Engineer: The target is a metalloregulation DNA-binding stress protein from the Terrabacteria group, or possibly one domain of it: MEKKLNVLLSDLIVFYHKLQNFHWYVSGLNFFQVHGQLEEMYNGILPQIDSIGELILMINGKPVSNMKQFLENAEIEESEGEFQNDVKKIFEVLKEDYKHLLNKAEEIKADADDKNDYLVSANMDELIGSYSKVIWMISQASK

The starting binder is: GDDDEEFDEEEQQEIAMGANFVMIFMMDDIEEVIEEDAEDGGDGDGGMSEKTMKRIQEIMEDAESNMEEFLEELRKRKRERNRSGDRRRRRRRR

Backbone model:
């Protein structure tokens, strides 16, 4: 379970910076709205990073804690530093990343439930709720 | 009554996030329509065509409808959460 949590932690680190990359490089008519929304999104990810790092410690594991290891373990792909004005593309990419995070949290929850690890399972429930909600909102708003 | 039932702070944040997404996609659609009008040369000396203004109005009306549907879905989920919460309270051991 420690290994899967460290992949999730690494994904959160990369995703936080990916949201920040889009936040810096978004351009066009939608700049202020998209810029602000992306900031709200990475501000939502930041406390999850801390929670997962501490969860690994609480289960007597060792959290990955340097950029080289985060990049080696992460499965989410970084974004290049290029200006983007295709809002639908931005949120399509991000929606797929939220789905990836959701799948990882669900896998860890299944493992935790098999072991009756209520601490890990409860922490995954919070993440699952968060990612499901964002995926739903993007999907509903883009109809 | 239903009109007096307020969303809590977390629900208000969800509404704000949903409204932001609706605004973002609405503005993207409007930008596309304005660019199409510019490519067609427009109807006047730098003004938007009547056709384009009507399309923008339709986009704004669709966004309003989408926001109303979003709010109704949140009310539905709140009602379902309240029913599930009632079940959990009845089954609580302590």
């Amino acid at each position: 379970m420690e290994k899967k949590l460290n992949v999730l932690l690494s994904d959160l680190i990369v995703f936080y910076h990916k949201l920040q990359n889009f936040h810096w490089y978004v351009s066009g008519l939608n700049f202020f709205q998209v810029h602000g929304q992306l900031e709200e999104m990475y501000n939502g990810i930041l406390p999850q990073i801390d929670s997962i790092g501490e969860l690994i410690l609480m289960i007597n594991g060792k959290p990955v804690s340097n950029m080289k290891q985060f990049l080696e373990n992460a499965e989410i792909e970084e974004s290049e530093g290029e200006f983007q004005n295709d809002v639908k593309k931005i949120f399509e990419v991000l929606k797929e990343d939220y789905k990836h995070l959701l799948n990882k949290a669900e896998e860890i929850k299944a493992d935790a439930d098999d072991k009756n690890d209520y601490l890990v399972s409860a922490n995954m429930d919070e993440l699952i709720g968060s990612y499901s909600k964002v995926i739903w909102m993007i999907s509903q708003a883009s109809k | 009554g239903d009109d007096d039932e307020e969303f809590d702070e977390e629900e208000q944040q969800e509404i704000a996030m949903g409204a932001n997404f609706v605004m973002i996609f609405m503005m993207d659609d409007i930008e596309e329509v304005i660019e199409e009008d510019a490519e067609d040369g427009g109807d006047g000396d730098g003004g938007m065509s009547e056709k384009t203004m009507k399309r923008i109005q339709e986009i704004m009306e669709d966004a309003e409808s989408n926001m109303e549907e979003f709010l109704e879905e949140l009310r539905k989920r709140k009602r379902e959460r309240n029913r599930s919460g009632d079940r959990r309270r009845r089954r609580r051991r302590r």

Where do they meet?

Analyst: The site is mostly helical. The binder's first helix covers the target's hydrophobic V34, M41, F91, M137 and I138, with salt bridges to K88 and K133. Its second helix rests against the target's W136. All structures and outcomes here are computed, with no experiment behind them.

Engineer: The first step is M27V, in the first helix, where methionine touches the target's N30. What happens?

Analyst: It scores level with the starting design, which remains the current lead. Valine touches both L29 and N30 in a target loop, so a shorter hydrophobic side chain seems sufficient.

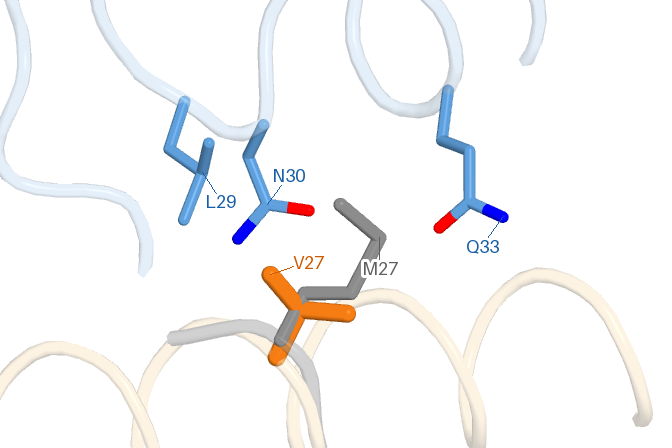
M27V beside target L29, N30 and Q33, with the old side chain gray, the new one orange and target residues blue. Only one of the repeated predictions is pictured each time, with dashes for its possible hydrogen bonds; the text goes by what most predictions agree on, which may be fewer bonds.

Engineer: Next come I24N and F70S. I24 contacts the target's Q33, V34, Q37 and F91, and its backbone hydrogen-bonds to N30. F70, in the second helix, meets the target's W136 and M137.

Analyst: The pair scores far below the current lead, and no reliable bound arrangement emerges. Smaller polar side chains probably leave hydrophobic surface uncovered, though neither substitution can be blamed alone.

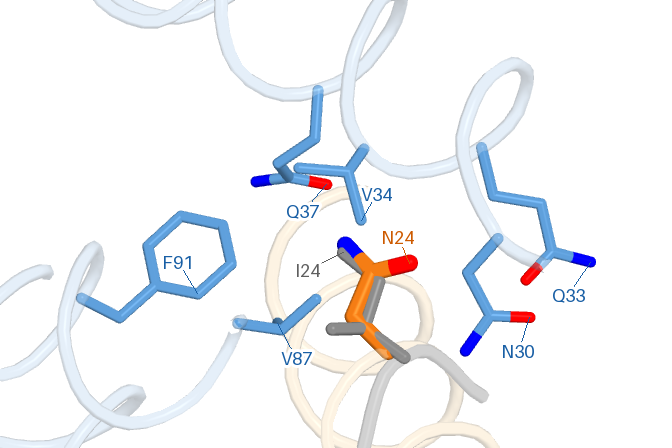
I24N among target N30, Q33, V34, Q37, V87 and F91.

Engineer: What about D29E? This first-helix aspartate forms a salt bridge with the target's K88.

Analyst: Predicted binding hardly changes. The longer glutamate makes no lasting target contact, which suggests that bridge contributes little.

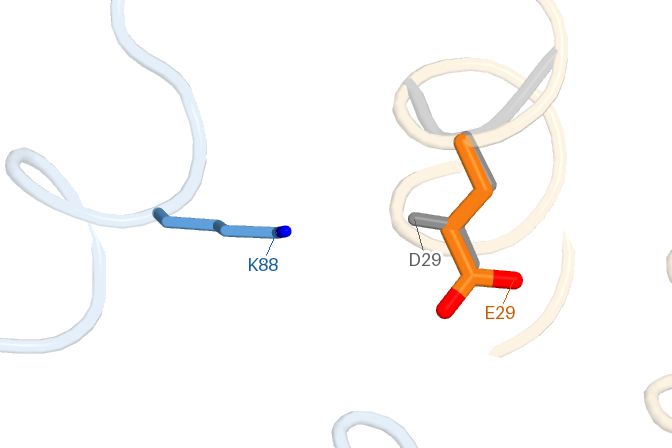
D29E near target K88.

Engineer: And E31D, shortening a first-helix residue that lies against the target's L29?

Analyst: It scores about the same. Aspartate keeps the charge and the contact, so the extra length appears unnecessary.

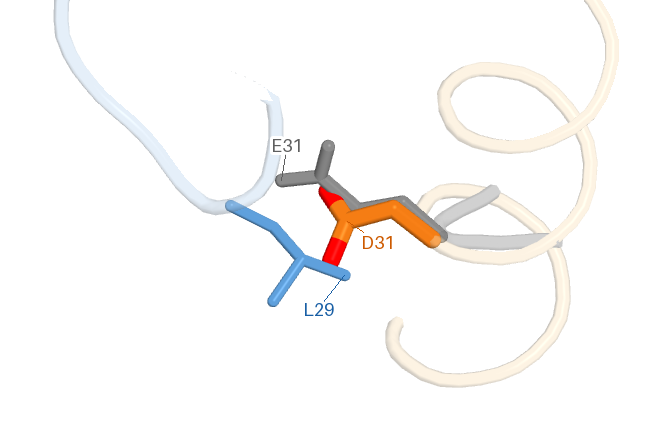
E31D beside target L29.

Engineer: N20G removes a first-helix side chain that hydrogen-bonds to the target's Q37. How does it fare?

Analyst: It is predicted to bind better and becomes the current lead. Glycine only grazes Q37, but the binder's M17 gains a backbone hydrogen bond to that residue and a contact with the target's E40. Removing the side chain may let the helix settle more snugly, despite glycine's usual cost to helix stability.

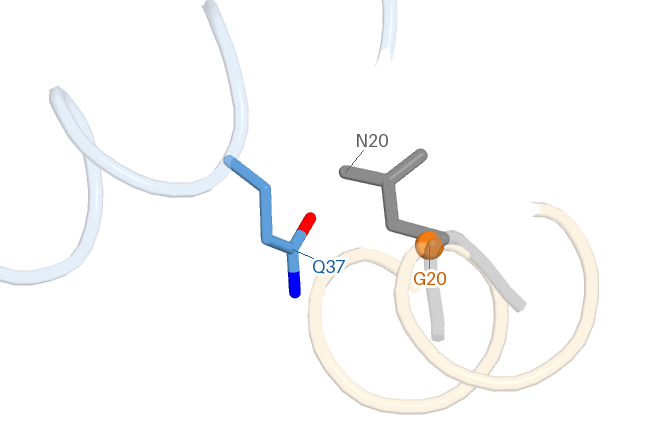
N20G beside target Q37.

Engineer: What does R77D do? The arginine, in the second helix, leans on the target's W136.

Analyst: It makes no appreciable difference. Aspartate has no steady partner, and the binder's E14 loses contact with the target's M137. Neither lost contact seems essential.

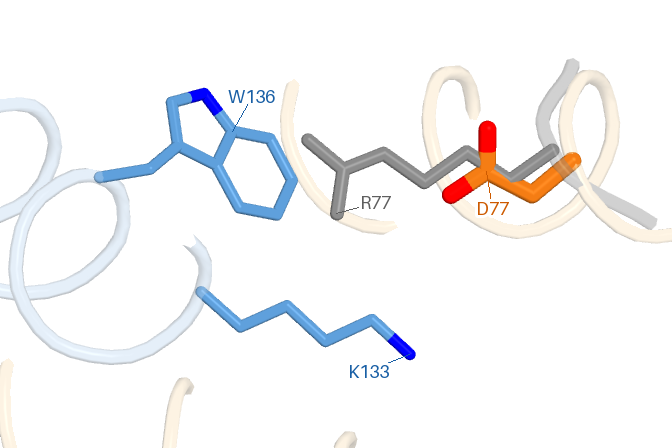
R77D near target K133 and W136.

Engineer: Now F21D with N66Y. F21, in the first helix, nestles among the target's Q37, M41, F91, M137 and I138. N66, in the second, hydrogen-bonds to the backbone of the target's Q140.

Analyst: This variant is predicted to bind far worse and cannot be placed with confidence. Burying a carboxylate in a hydrophobic pocket is the likely problem, but the bulky tyrosine may contribute.

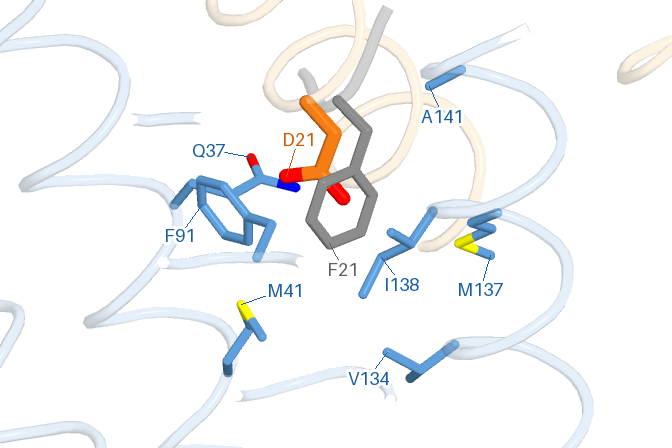
F21D, laid onto the earlier design's pose, among target Q37, M41, F91, V134, M137, I138 and A141.

Engineer: Suppose the arginine against the target's W136 becomes hydrophobic, with R77L?

Analyst: It roughly ties with the current lead. Leucine, like aspartate, makes no persistent contact, so this position looks peripheral.

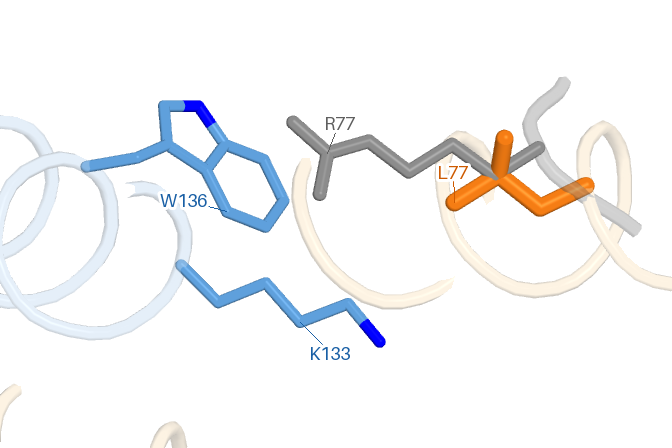
R77L near target K133 and W136.

Engineer: How about M17E? This first-helix methionine touches the target's E40, M41 and M137, and its backbone bonds to Q37.

Analyst: That scores below the current lead. Glutamate keeps the backbone bond and the M137 contact but loses E40 and M41. The binder's E14 and R77 also lose their contacts with the target's M137 and W136, respectively. A negative charge probably suits neither the hydrophobic surface nor the nearby E40.

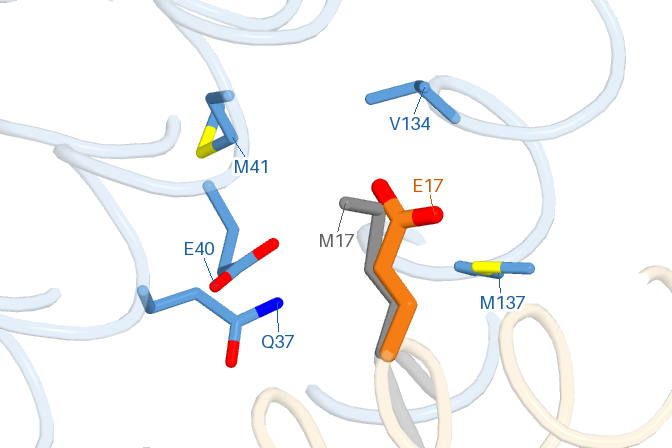
M17E among target Q37, E40, M41, V134 and M137.

Engineer: D29Y puts an aromatic ring in place of the aspartate paired with the target's K88. Does that matter?

Analyst: Hardly, by the prediction. Tyrosine lies against the target's K88 and S142 and hydrogen-bonds to the S142 backbone, while the binder's E14 loses the target's M137. The gains may simply offset the losses.

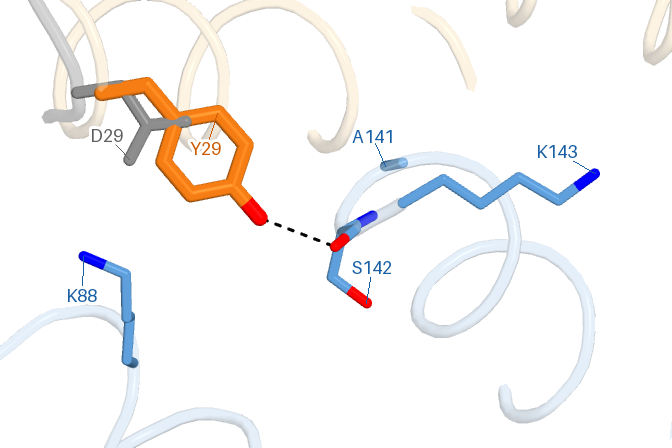
D29Y beside target K88, A141, S142 and K143.

Engineer: And D29R, reversing the charge at that same salt bridge?

Analyst: Again the result is about even. Arginine hydrogen-bonds to the target's backbone at S142 and K143 instead. This position seems to have room for very different side chains.

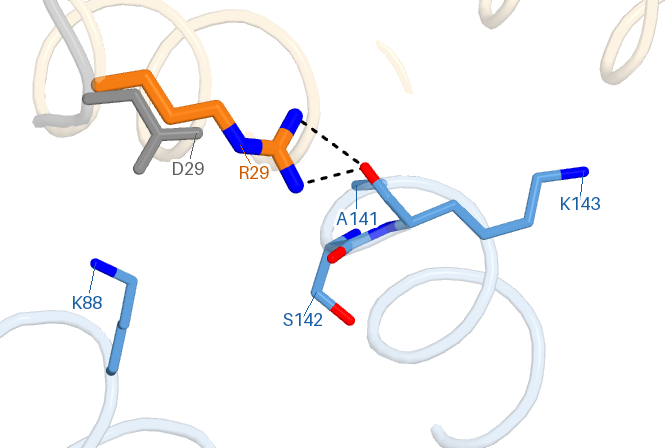
D29R beside target K88, A141, S142 and K143.

Engineer: The next step combines D28A and F70M. D28, in the first helix, touches the target's V87 and forms a salt bridge with K88. F70 contacts the target's W136 and M137.

Analyst: Together they score above the current lead, and both are carried forward with N20G. Alanine rests against K88, while methionine keeps both of phenylalanine's contacts and adds the target's Q140. The binder's E14 loses its M137 contact. Flexible methionine may fit this surface better, and alanine favors a helix, but their contributions cannot be separated.

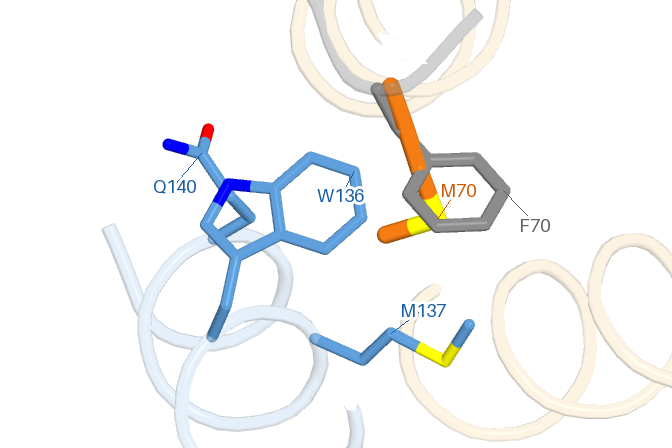
F70M against target W136, M137 and Q140.

Engineer: What of M17F, replacing the methionine on the target's E40, M41 and M137?

Analyst: Predicted binding is better, making this the current lead. Phenylalanine keeps those contacts and the backbone bond to the target's Q37, and adds packing against Q37 and V134. The backbone of the binder's N66 also gains a hydrogen bond to the target's Q140. Taken with the glutamate result, this suggests position 17 rewards broad hydrophobic coverage.

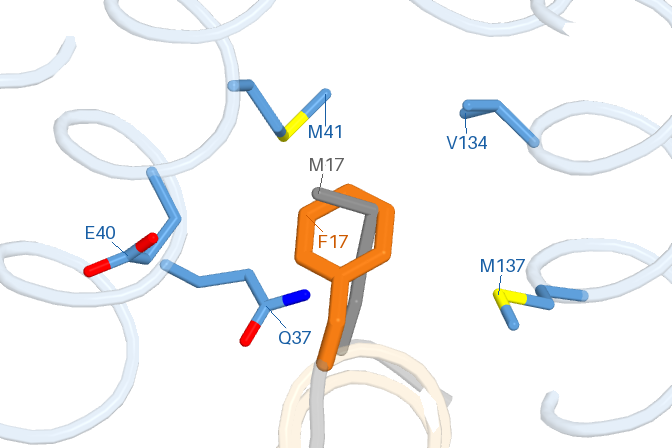
M17F among target Q37, E40, M41, V134 and M137.

Engineer: Then D29N with R77E? D29 pairs with the target's K88, and R77 now sits near the target's K133, another positive charge.

Analyst: The pair scores on a par with the current lead. Asparagine hydrogen-bonds to K88, glutamate forms a salt bridge with K133, and the binder's N66 gains packing against the target's Q140. The better charge match brings no evident benefit, perhaps because water screens these charges.

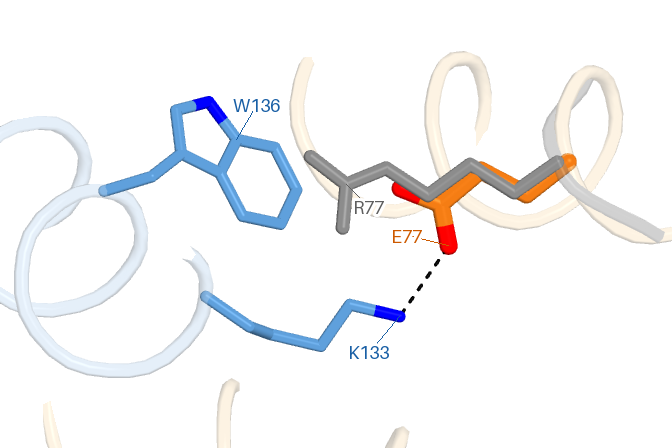
R77E near target K133 and W136.

Engineer: How do M23L and E73Q fare? M23, in the first helix, touches the target's Q33, and E73, in the second, touches its W136.

Analyst: They leave predicted binding essentially unchanged. Both contacts survive, probably because each replacement is similar in size to the original.

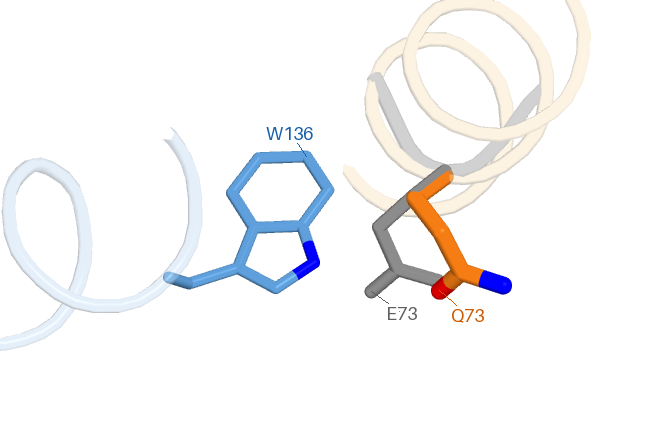
E73Q beside target W136.

Engineer: F21R changes the residue surrounded by the target's Q37, M41, F91, M137 and I138. What follows?

Analyst: It scores far below the current lead, with no dependable model of the complex. This time the substitution at position 21 stands alone. The pocket apparently needs a hydrophobic occupant, which also fits the earlier variant containing aspartate.

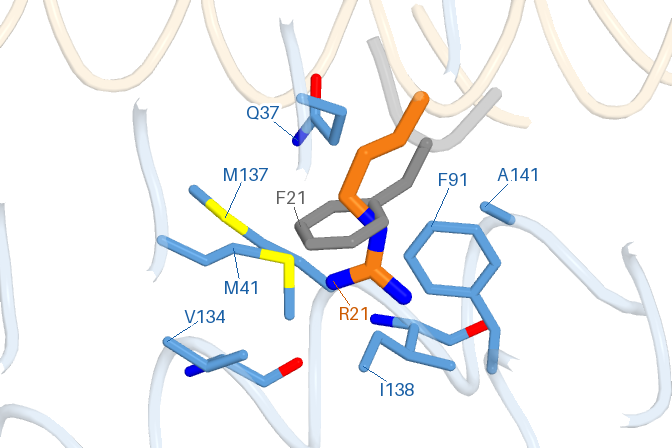
F21R, laid onto the earlier design's pose, among target Q37, M41, F91, V134, M137, I138 and A141.

Engineer: What about D29N with G85A? D29 bridges to the target's K88, while G85, in the second helix, has no regular target contact.

Analyst: The prediction barely moves. Asparagine again hydrogen-bonds to K88, apparently an adequate exchange, and alanine finds no steady partner.

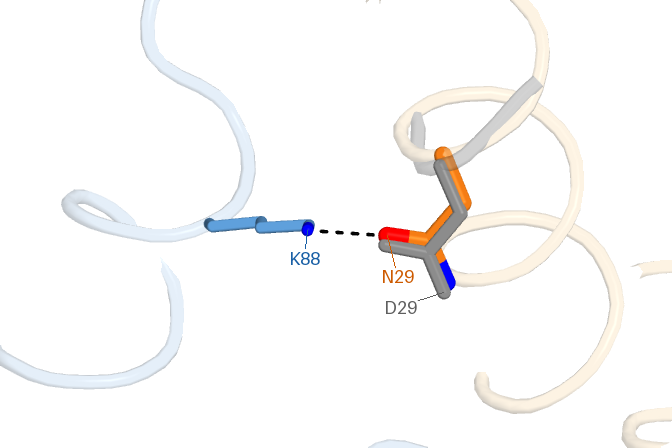
D29N beside target K88.

Engineer: And G20K with M23W? G20 just brushes the target's Q33 and Q37, and M23 rests on Q33.

Analyst: This scores about level, so the current lead stays. Lysine lies along Q33 and Q37 and forms a salt bridge with the target's E40. Tryptophan keeps the Q33 contact, while the binder's M27 loses the target's N30. A long side chain can therefore fit at position 20, at least in this pairing, so glycine's earlier gain may owe more to removing asparagine than to being small.

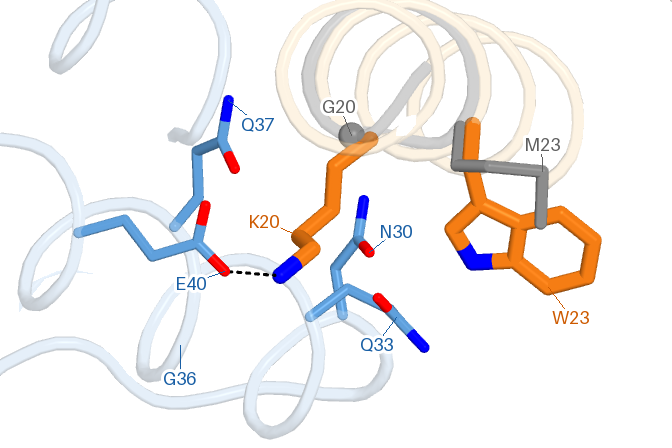
G20K and M23W near target N30, Q33, G36, Q37 and E40.

Engineer: Which design comes out best overall?

Analyst: The one carrying M17F, N20G, D28A and F70M. It has a confidently modelled interface and is predicted to bind far better than the start: GDDDEEFDEEEQQEIAFGAGFVMIFMMADIEEVIEEDAEDGGDGDGGMSEKTMKRIQEIMEDAESNMEEMLEELRKRKRERNRSGDRRRRRRRR

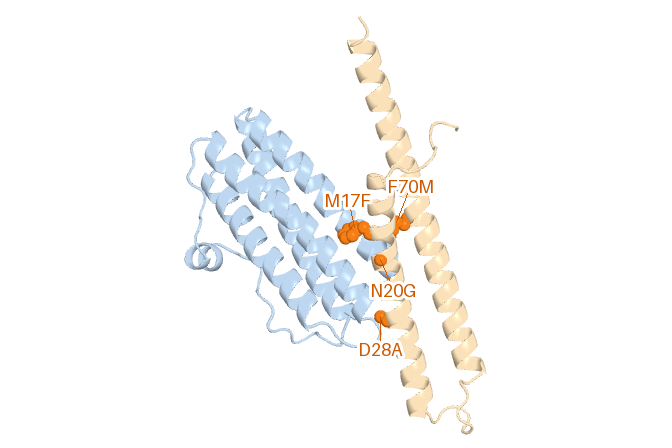
The final complex, with the target pale blue, the binder pale orange and side chains that differ from the start as orange spheres.

Engineer: So what does this target want from a binder?

Analyst: The predictions favor a hydrophobic face on the first helix. The binder's F17 and F21 cover the target's M41 and M137, while its I24 and F25 join F21 around the target's F91. That argues for aromatic rings at 17 and 21 and substantial nonpolar side chains at 24 and 25, although the case for 24 rests on a paired substitution and that for 25 on contacts alone. Glycine is favored over asparagine at 20. Alanine at 28 is favored jointly with methionine at 70, which lies across the target's W136, M137 and Q140.

The predictions disfavor charge at 21, an acidic residue at 17, and small polar residues at 24 and 70 together. Binder positions 23, 27, 29, 31, 73 and 77 tolerate the substitutions tried, and rearranging salt bridges or hydrogen bonds at 29 and 77 brings no clear predicted gain.